The target is the preprotein translocase subunit SecB from Bacteroidota.

Target sequence: MSSKKEENIEFQLINIEILESEIKAPTEPLINNIVFSFDIALEQRFNVEQELIFVICDITVFPQANPEQKLGKYRSNCIFKVNNLNKYITDNKKVNLSDNFIVTINSVALSTTRGLMFSLFKGTFLQRAILPLLDPSQYKKERNKQKPYML

Starting binder sequence, the first reference: NIIYAIQRYRYMPDEENPYIIIDYEIMLDDDGNFVEVEIDPDGRVYVDGEEVDVIDEEDFEELEEEGDYAIVEEDDYLYLYIYVDGEVYRFFLI

The predicted pose of the binder on its target:
């Protein structure tokens, strides 16, 4: 039986904003079997008075063979209403949100952004550039750890 | 006034380890103070540019002084523990 304390946080995705979207013409012709790579940035911001959490995804798409050639840019903001957010972010700015909750809202934001980028890229040279599922725990497998069951 | 994190990944699908760079900026206050944690493709962890040991949960000792920190592995996940303003904070990394 787990000794971890978890509370059921009531929340909802209430809005999605597209902050930036761009497709850039390549500086040189792309090869037919190009492999696309991604720089992915996630940022959380909080507005305790309005009980909001913002999850901002900032994505850059580039060829794996030439990381300096940026081909696409997408920045989204997923806005979550989190009931009683002040219970989790205190007067000293202490964030006491469960790890499971943080993983959940990040996953929702990435999945939402994946769909938005797919729609933008359809019919373009970026149509095969699908935002990947993230499993950063794979880095610790090099230390002989079991792989987690996530995503 | 709000502690938050910016998490950065580079995904390279044809690499043996497709996540080449994991970088976190954890904002400690609204004065621009932060701690940066980087995890490279070999699993090495850097805090503010210096390589640090990953401590198993069973070996982790309570932090006691301002600015003390530790990278702790718990149940296959990595966490940053940091002592700020008399309290210990715990941040999920991966």
């Amino acid at each position: 039986m787990s000794s971890k304390k978890e509370e059921n946080i009531e929340f909802q995705l209430i809005n999605i904003e597209i902050l930036e979207s761009e497709i850039k013409a390549p500086t040189e012709p792309l090869i037919n079997n190009i492999v696309f790579s991604f720089d992915i940035a996630l940022e959380q911001r909080f507005n305790v008075e309005q009980e909001l959490i913002f999850v901002i995804c900032d994505i850059t798409v580039f060829p794996q063979a030439n990381p300096e050639q940026k081909l696409g840019k997408y920045r989204s903001n997923c806005i979550f209403k989190v009931n009683n957010l002040n219970k989790y972010i205190t007067d000293n700015k202490k964030v006491n949100l469960s790890d499971n909750f943080i993983v959940t809202i990040n996953s929702v934001a990435l999945s939402t952004t994946r769909g938005l980028m797919f729609s933008l890229f359809k019919g373009t040279f970026l149509q095969r550039a699908i935002l990947p599922l993230l499993d950063p725990s794979q880095y610790k497998k090099e230390r002989n750890k079991q792989k987690p069951y996530m995503l | 006034n709000i502690i938050y994190a910016i998490q950065r990944y580079r995904y390279m699908p044809d690499e043996e380890n497709p996540y080449i760079i994991i970088d976190y900026e954890i904002m400690l206050d609204d004065d621009g103070n932060f701690v940066e944690v980087e995890i490279d493709p070999d699993g090495r962890v850097y805090v503010d540019g210096e390589e640090v040991d990953v401590i198993d949960e069973e070996d982790f000792e309570e932090l006691e002084e301002e600015g003390d920190y530790a990278i702790v592995e718990e149940d296959d996940y990595l966490y940053l523990y940091i002592y700020v303003d008399g309290e210990v904070y715990r941040f999920f990394l991966i």

Every structure and every outcome below was computed; a change in binding is a prediction, and nobody measured it.

## Trial 1: Y4H and E15S

The first mutant carried Y4H and E15S. It was predicted to boost binding by a wide margin, and both substitutions passed into the reference. Binder residue 4 lies on the first strand, where Tyr4 had rested against the target's Glu43. His4 kept that contact and added a hydrogen bond to Glu43. A plausible reason is that histidine, polar and able to carry positive charge, suits an acidic neighbor. Residue 15, in a loop, made only slight contact with the target's Gln64 before and after, so its share is unclear.

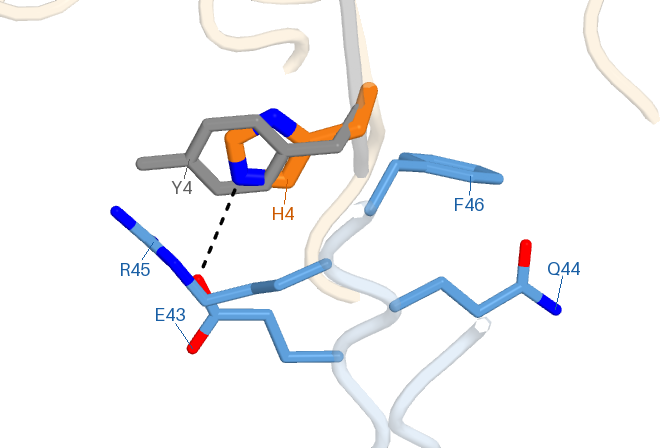
Y4H beside target residues Glu43, Gln44, Arg45 and Phe46, with the old side chain in gray, the new one in orange and the target in blue. Here and below, any dashes link polar atoms that lie close in one sampled model; only those that persist from model to model count as bonds in the text.

## Trial 2: R8H, P13L, N17S and P18Y

Four substitutions were combined here: R8H, P13L, N17S and P18Y. The mutant scored far below the reference, which stayed as it was. In the reference, Arg8 on the first strand lay against the target's Ala41, and Pro13 in the following loop covered Val35, Phe36 and Ser37. Asn17 and Pro18 only grazed Gln138. The model could not place the mutant reliably, so its new contacts cannot be read. One possible reason is the loss of the compact proline at 13, but nothing separates the four changes.

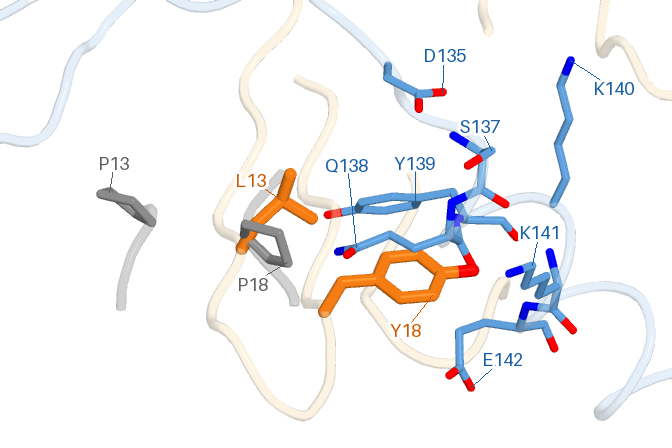
P13L and P18Y, with the mutant laid onto the earlier design's pose, near target residues Gln138, Tyr139 and Lys140.

## Trial 3: Q7K, M12L, I20G and Y77R

The next mutant combined Q7K, M12L, I20G and Y77R. It was superior to the reference by the score, and all four substitutions were carried forward. Lys7 kept the backbone pairing with the target's Leu42. Leu12, in a loop, touched Phe62 as well as Gln64, and Gly20 gained a backbone hydrogen bond to Tyr139. On strand 7, Tyr77 had lain against Lys140, whereas Arg77 formed a salt bridge with Asp99 and a hydrogen bond to Asn100. That pairing of opposite charges probably helped, though the trial does not isolate it.

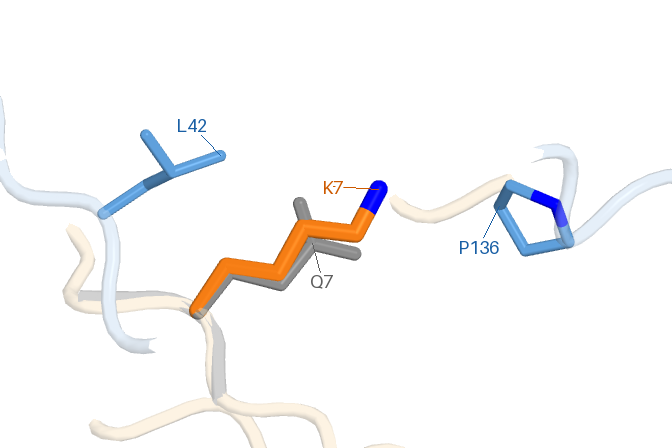
Q7K on the binder's first strand, with target residues Leu42 and Pro136.

## Trial 4: D14F and R77N

D14F and R77N were tested as a pair. This mutant was predicted to diminish binding, and the reference was kept. Asn77 reached Lys140 with a hydrogen bond but gave up both the salt bridge to the target's Asp99 and the bond to Asn100. In the loop, Phe14 still touched Val35, while the backbone hydrogen bond to Gln64 moved from residue 14 to Pro13. The likeliest reason is that neutral asparagine cannot replace arginine's charge beside Asp99, although D14F may have contributed.

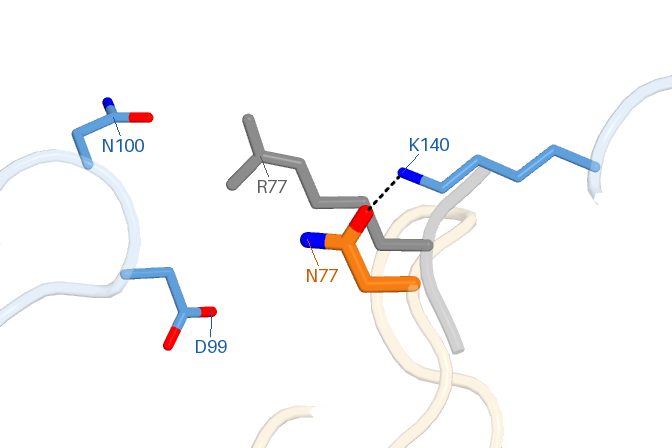
R77N near target residues Asp99, Asn100 and Lys140.

## Trial 5: H4E and P13T

This mutant joined H4E to P13T. It was expected to hurt binding badly, and the reference did not change. His4 had been hydrogen-bonded to the target's Glu43, and Pro13 had sat against Val35 and Ser37. No trustworthy placement emerged for the mutant, so what replaced those contacts is unknown. Glutamate at 4 would put a negative charge next to Glu43, and that repulsion is a reasonable inference for the drop. The part played by P13T remains open.

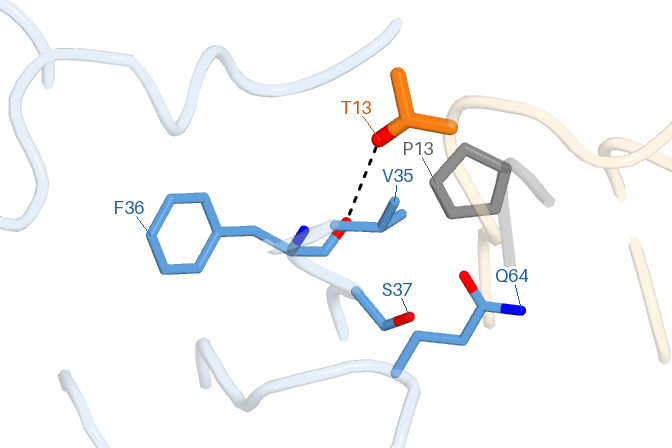
P13T near target residues Val35, Phe36, Ser37 and Gln64.

## Trial 6: Y9E, Y11H, P41A and E73R

Y9E, Y11H, P41A and E73R were made together. By the score the mutant was greatly inferior, and none of the four was kept. On the first strand, Tyr9 had packed against the target's Ile40, Leu134 and Pro136, and Tyr11 against Phe38 and Pro132. Pro41 had touched Tyr139, while Glu73 was only near Arg143. The mutant's pose was too uncertain to interpret. A charged glutamate is a poor match for the greasy surroundings of residue 9, which may explain much of the loss.

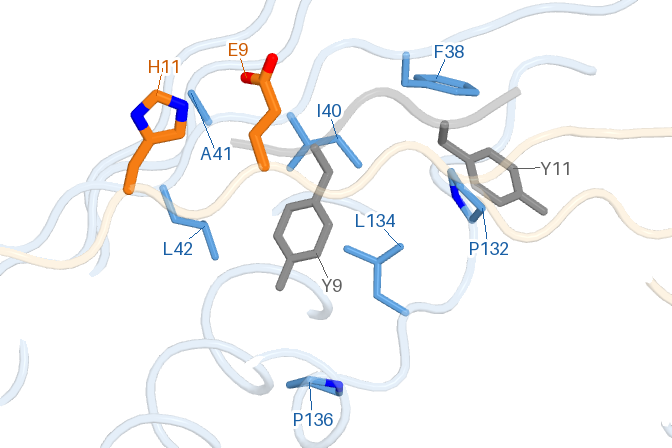
Y9E and Y11H among target residues Phe38, Ile40, Pro132, Leu134 and Pro136.

## Trial 7: R8T and V88F

R8T was paired with V88F. The mutant scored below the reference, which was retained. Thr8 still touched the target's Ala41, as Arg8 had, and residue 88 on the last strand kept its backbone hydrogen bond to Lys94. Elsewhere, Ser15 gained a hydrogen bond to Gln64, but Ile2 lost contact with Lys93 and Ile22 with Pro136. Those losses fit a weaker prediction, yet the contacts at the two substituted positions do not explain it.

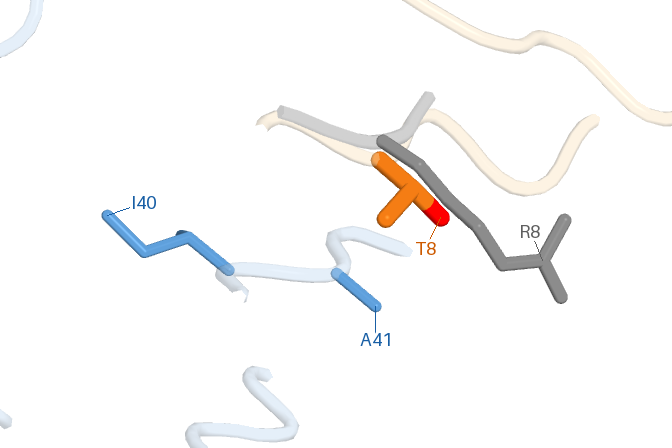
R8T near target residues Ile40 and Ala41.

## Trial 8: K7I, Y9V, D14T and Y19F

Here K7I, Y9V, D14T and Y19F were introduced at once. The mutant was predicted to diminish binding severely, so the reference stood. Before the change, Tyr19 in its loop packed on the target's Leu134, Asp135 and Tyr139, and its side chain hydrogen-bonded to the backbone of Leu133 and Asp135. Tyr9 supplied an aromatic face to Ile40, Leu134 and Pro136. The mutant had no dependable pose. Phenylalanine at 19 lacks the hydroxyl needed for those hydrogen bonds, a possible reason among four candidates.

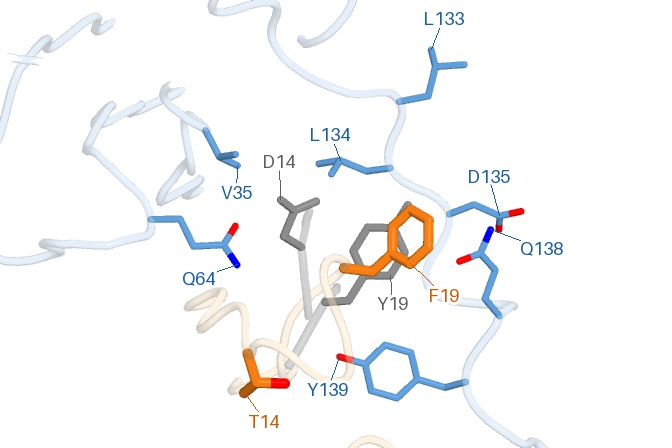
Y19F and D14T, with the mutant laid onto the earlier design's pose, near target residues Val35, Gln64, Leu133, Asp135 and Tyr139.

## Trial 9: K7I, Y9F, L12D and F92P

The substitutions were K7I, Y9F, L12D and F92P. This mutant came out inferior by the score, and the reference was unchanged. Ile7 and Phe9 preserved their backbone pairings with the target's Leu42 and Ile40, though Phe9 no longer touched Pro136. Asp12 gained a hydrogen bond to Gln64 but lost Phe62. On the last strand, Pro92 was barely in reach of Asp99, where Phe92 had packed on both Asp99 and Val103. Loss of nonpolar contact at 12 and 92 is the likely reason.

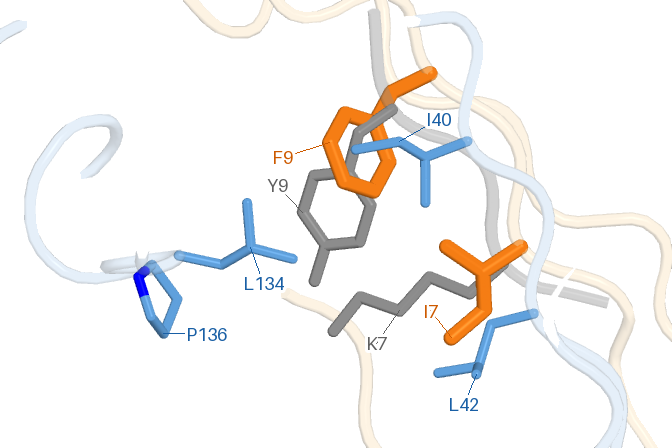
Y9F and K7I near target residues Ile40, Leu42, Leu134 and Pro136.

## Trial 10: A5F, Y9F and L12P

A5F, Y9F and L12P formed the next mutant. It was expected to hurt binding greatly, and the reference remained in place. Phe5 gained backbone pairing with the target's Gln44, and Phe9 kept its contacts with Ile40 and Leu134. Pro12, however, touched Ser37 instead of Phe62 and Gln64. The whole binder also shifted, and Ile2 lost Ile89 and Lys93. Bulky phenylalanine in place of small Ala5 may have forced that movement, but the trial cannot confirm it.

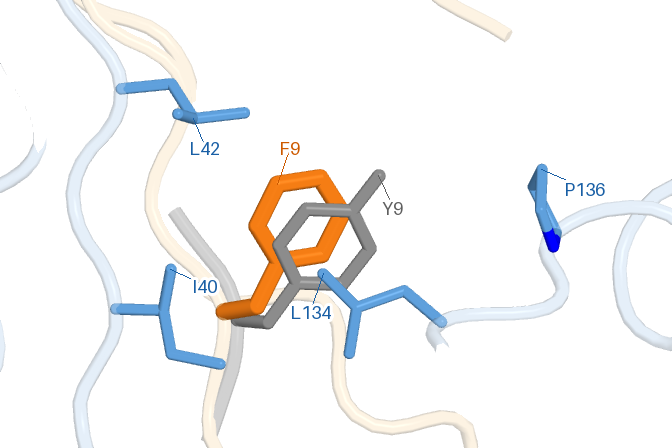
Y9F near target residues Ile40, Leu42, Leu134 and Pro136.

## Trial 11: Y9F, I21P and E73G

This mutant combined Y9F, I21P and E73G. It scored above the reference and replaced it, with all three substitutions retained. Phe9 held its backbone pairing with the target's Ile40 and its packing on Ile40 and Leu134, but not on Pro136. Pro21 and Gly73 each made only marginal contact, as their predecessors had. His4 newly touched Arg45, Ser15 bonded to Gln64, and the backbone of Asp76 bonded to Arg143. Tyr19 lost two hydrogen bonds. With gains and losses so mixed, the contacts do not settle why the score rose.

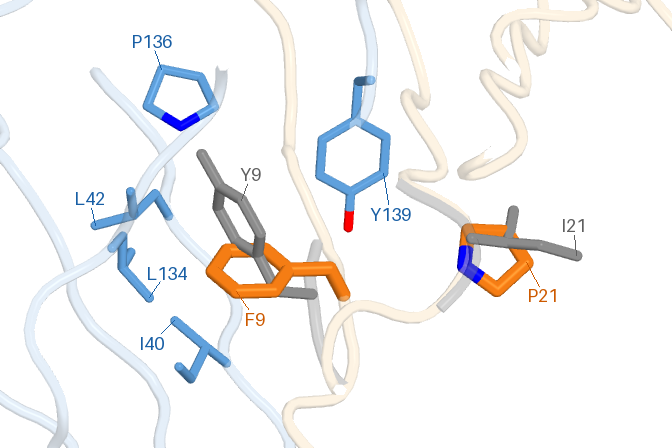
Y9F and I21P near target residues Ile40, Leu134, Pro136 and Tyr139.

## Trial 12: I6L and F60A

I6L was joined by F60A. The mutant was predicted to diminish binding, leaving the reference intact. Leu6, on the first strand, still packed on the target's Glu43, and residue 60 had no steady target contact either way. Ala5 gained backbone pairing with Gln44, but Ile2 lost Phe46 and Ile89, and Asp76 lost its backbone bond to Arg143. The weaker hold at Ile2 may matter, though neither substitution touches those residues directly.

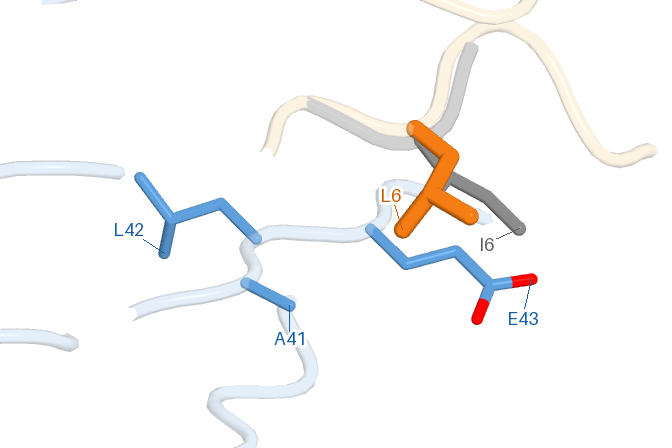
I6L near target residues Ala41, Leu42 and Glu43.

## Trial 13: A5V, P13D, I39V and E58D

A5V, P13D, I39V and E58D were tried together. The result was far inferior by the score, and the reference held. Asp13 made a backbone hydrogen bond to the target's Gln64 but lost Pro13's packing on Val35, Phe36 and Ser37. Val39, shorter than isoleucine, only brushed Tyr139. The pose moved, bringing new contacts with Lys147 and Tyr149 while His4 came away from Glu43. Swapping nonpolar proline for a charged residue is one likely reason, with the other changes still in play.

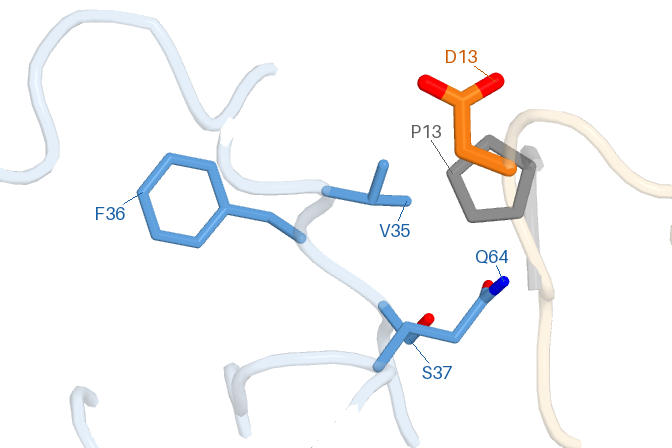
P13D near target residues Val35, Phe36, Ser37 and Gln64.

## Trial 14: I6L, I55V and G73E

The mutant held I6L, I55V and G73E. It scored below the reference, and nothing was carried over. Leu6 now made only light contact with the target's Ala41, Leu42 and Glu43. Residue 55 was away from the target throughout, and Glu73 lost the faint touch on Arg143. Asp76 gained a salt bridge with Lys140, yet Ile2 lost Ile89 and Ser15 lost its bond to Gln64. Leucine's different shape may fit less well at 6, but the evidence is indirect.

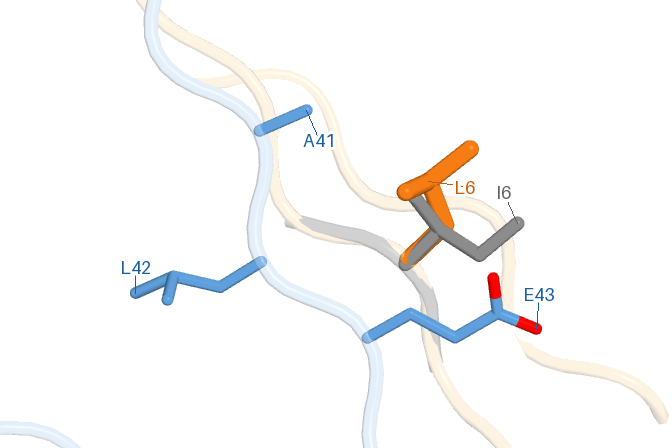
I6L near target residues Ala41, Leu42 and Glu43.

## Trial 15: A5D, R8M and F9L

A5D, R8M and F9L completed this mutant. It was expected to hurt binding severely, and the reference was not altered. All three positions lie on the first strand: Ala5 skimmed the target's Leu42, Glu43 and Gln44, Arg8 packed on Ala41, and Phe9 on Ile40 and Leu134. The mutant could not be placed with confidence. Aspartate at 5 would bring a negative charge close to Glu43, a plausible reason, while F9L also removed an aromatic ring.

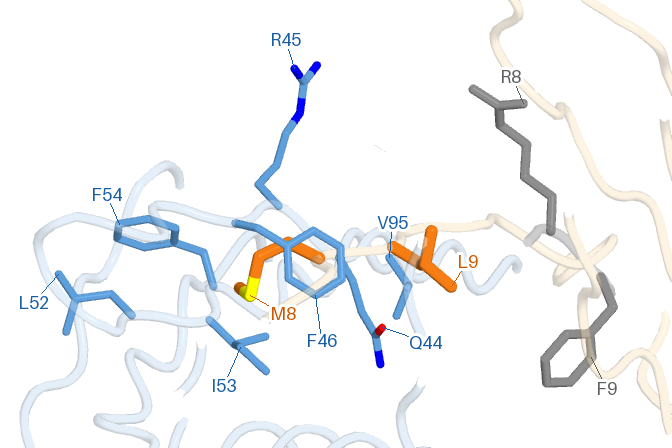
F9L and R8M, with the mutant laid onto the earlier design's pose, near target residues Gln44, Arg45 and Phe46.

## The final design and its lessons

The best design was the mutant that added Y9F, I21P and E73G to the earlier gains, and it was predicted to bind far better than the start.

Final binder sequence: NIIHAIKRFRYLPDSENPYGPIDYEIMLDDDGNFVEVEIDPDGRVYVDGEEVDVIDEEDFEELEEEGDYAIVGEDDRLYLYIYVDGEVYRFFLI

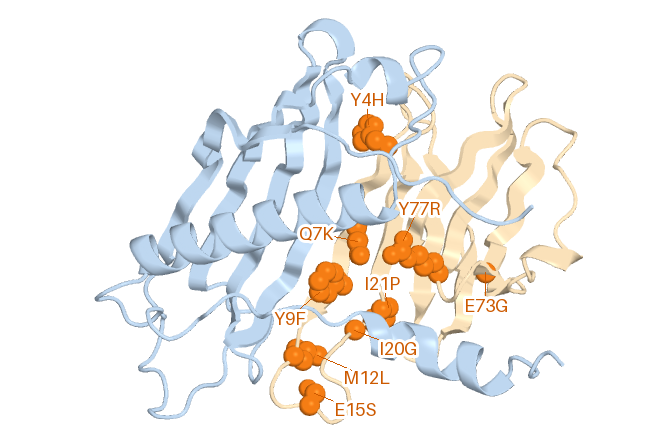
The whole final complex, with the target in pale blue, the binder in pale orange and the side chains that differ from the start as orange spheres.

This target presents a strand edge, and the predictions favor a binder whose first strand pairs with it through the backbone. At position 4 they favor histidine beside the target's Glu43; acids at 4 or 5 appeared only in mutants with large losses. Position 9 favors an aromatic ring against Ile40 and Leu134. Phenylalanine was accepted there, while glutamate, valine and leucine all fell in losing combinations.

In the loop, the predictions favor leucine at 12 and proline at 13, covering Phe62, Val35 and Ser37. Tyrosine at 19 offers both a ring and a hydrogen-bonding hydroxyl. On the far strands, Arg77 answers Asp99 with opposite charge, and Phe92 packs beside it.

Best avoided, on these predictions, are bulk or charge at Ala5, polar replacements at 12 or 13, and changes to Arg8, whose importance the contacts do not explain. Nearly all these substitutions were tested in company, so each lesson is a lead to test singly.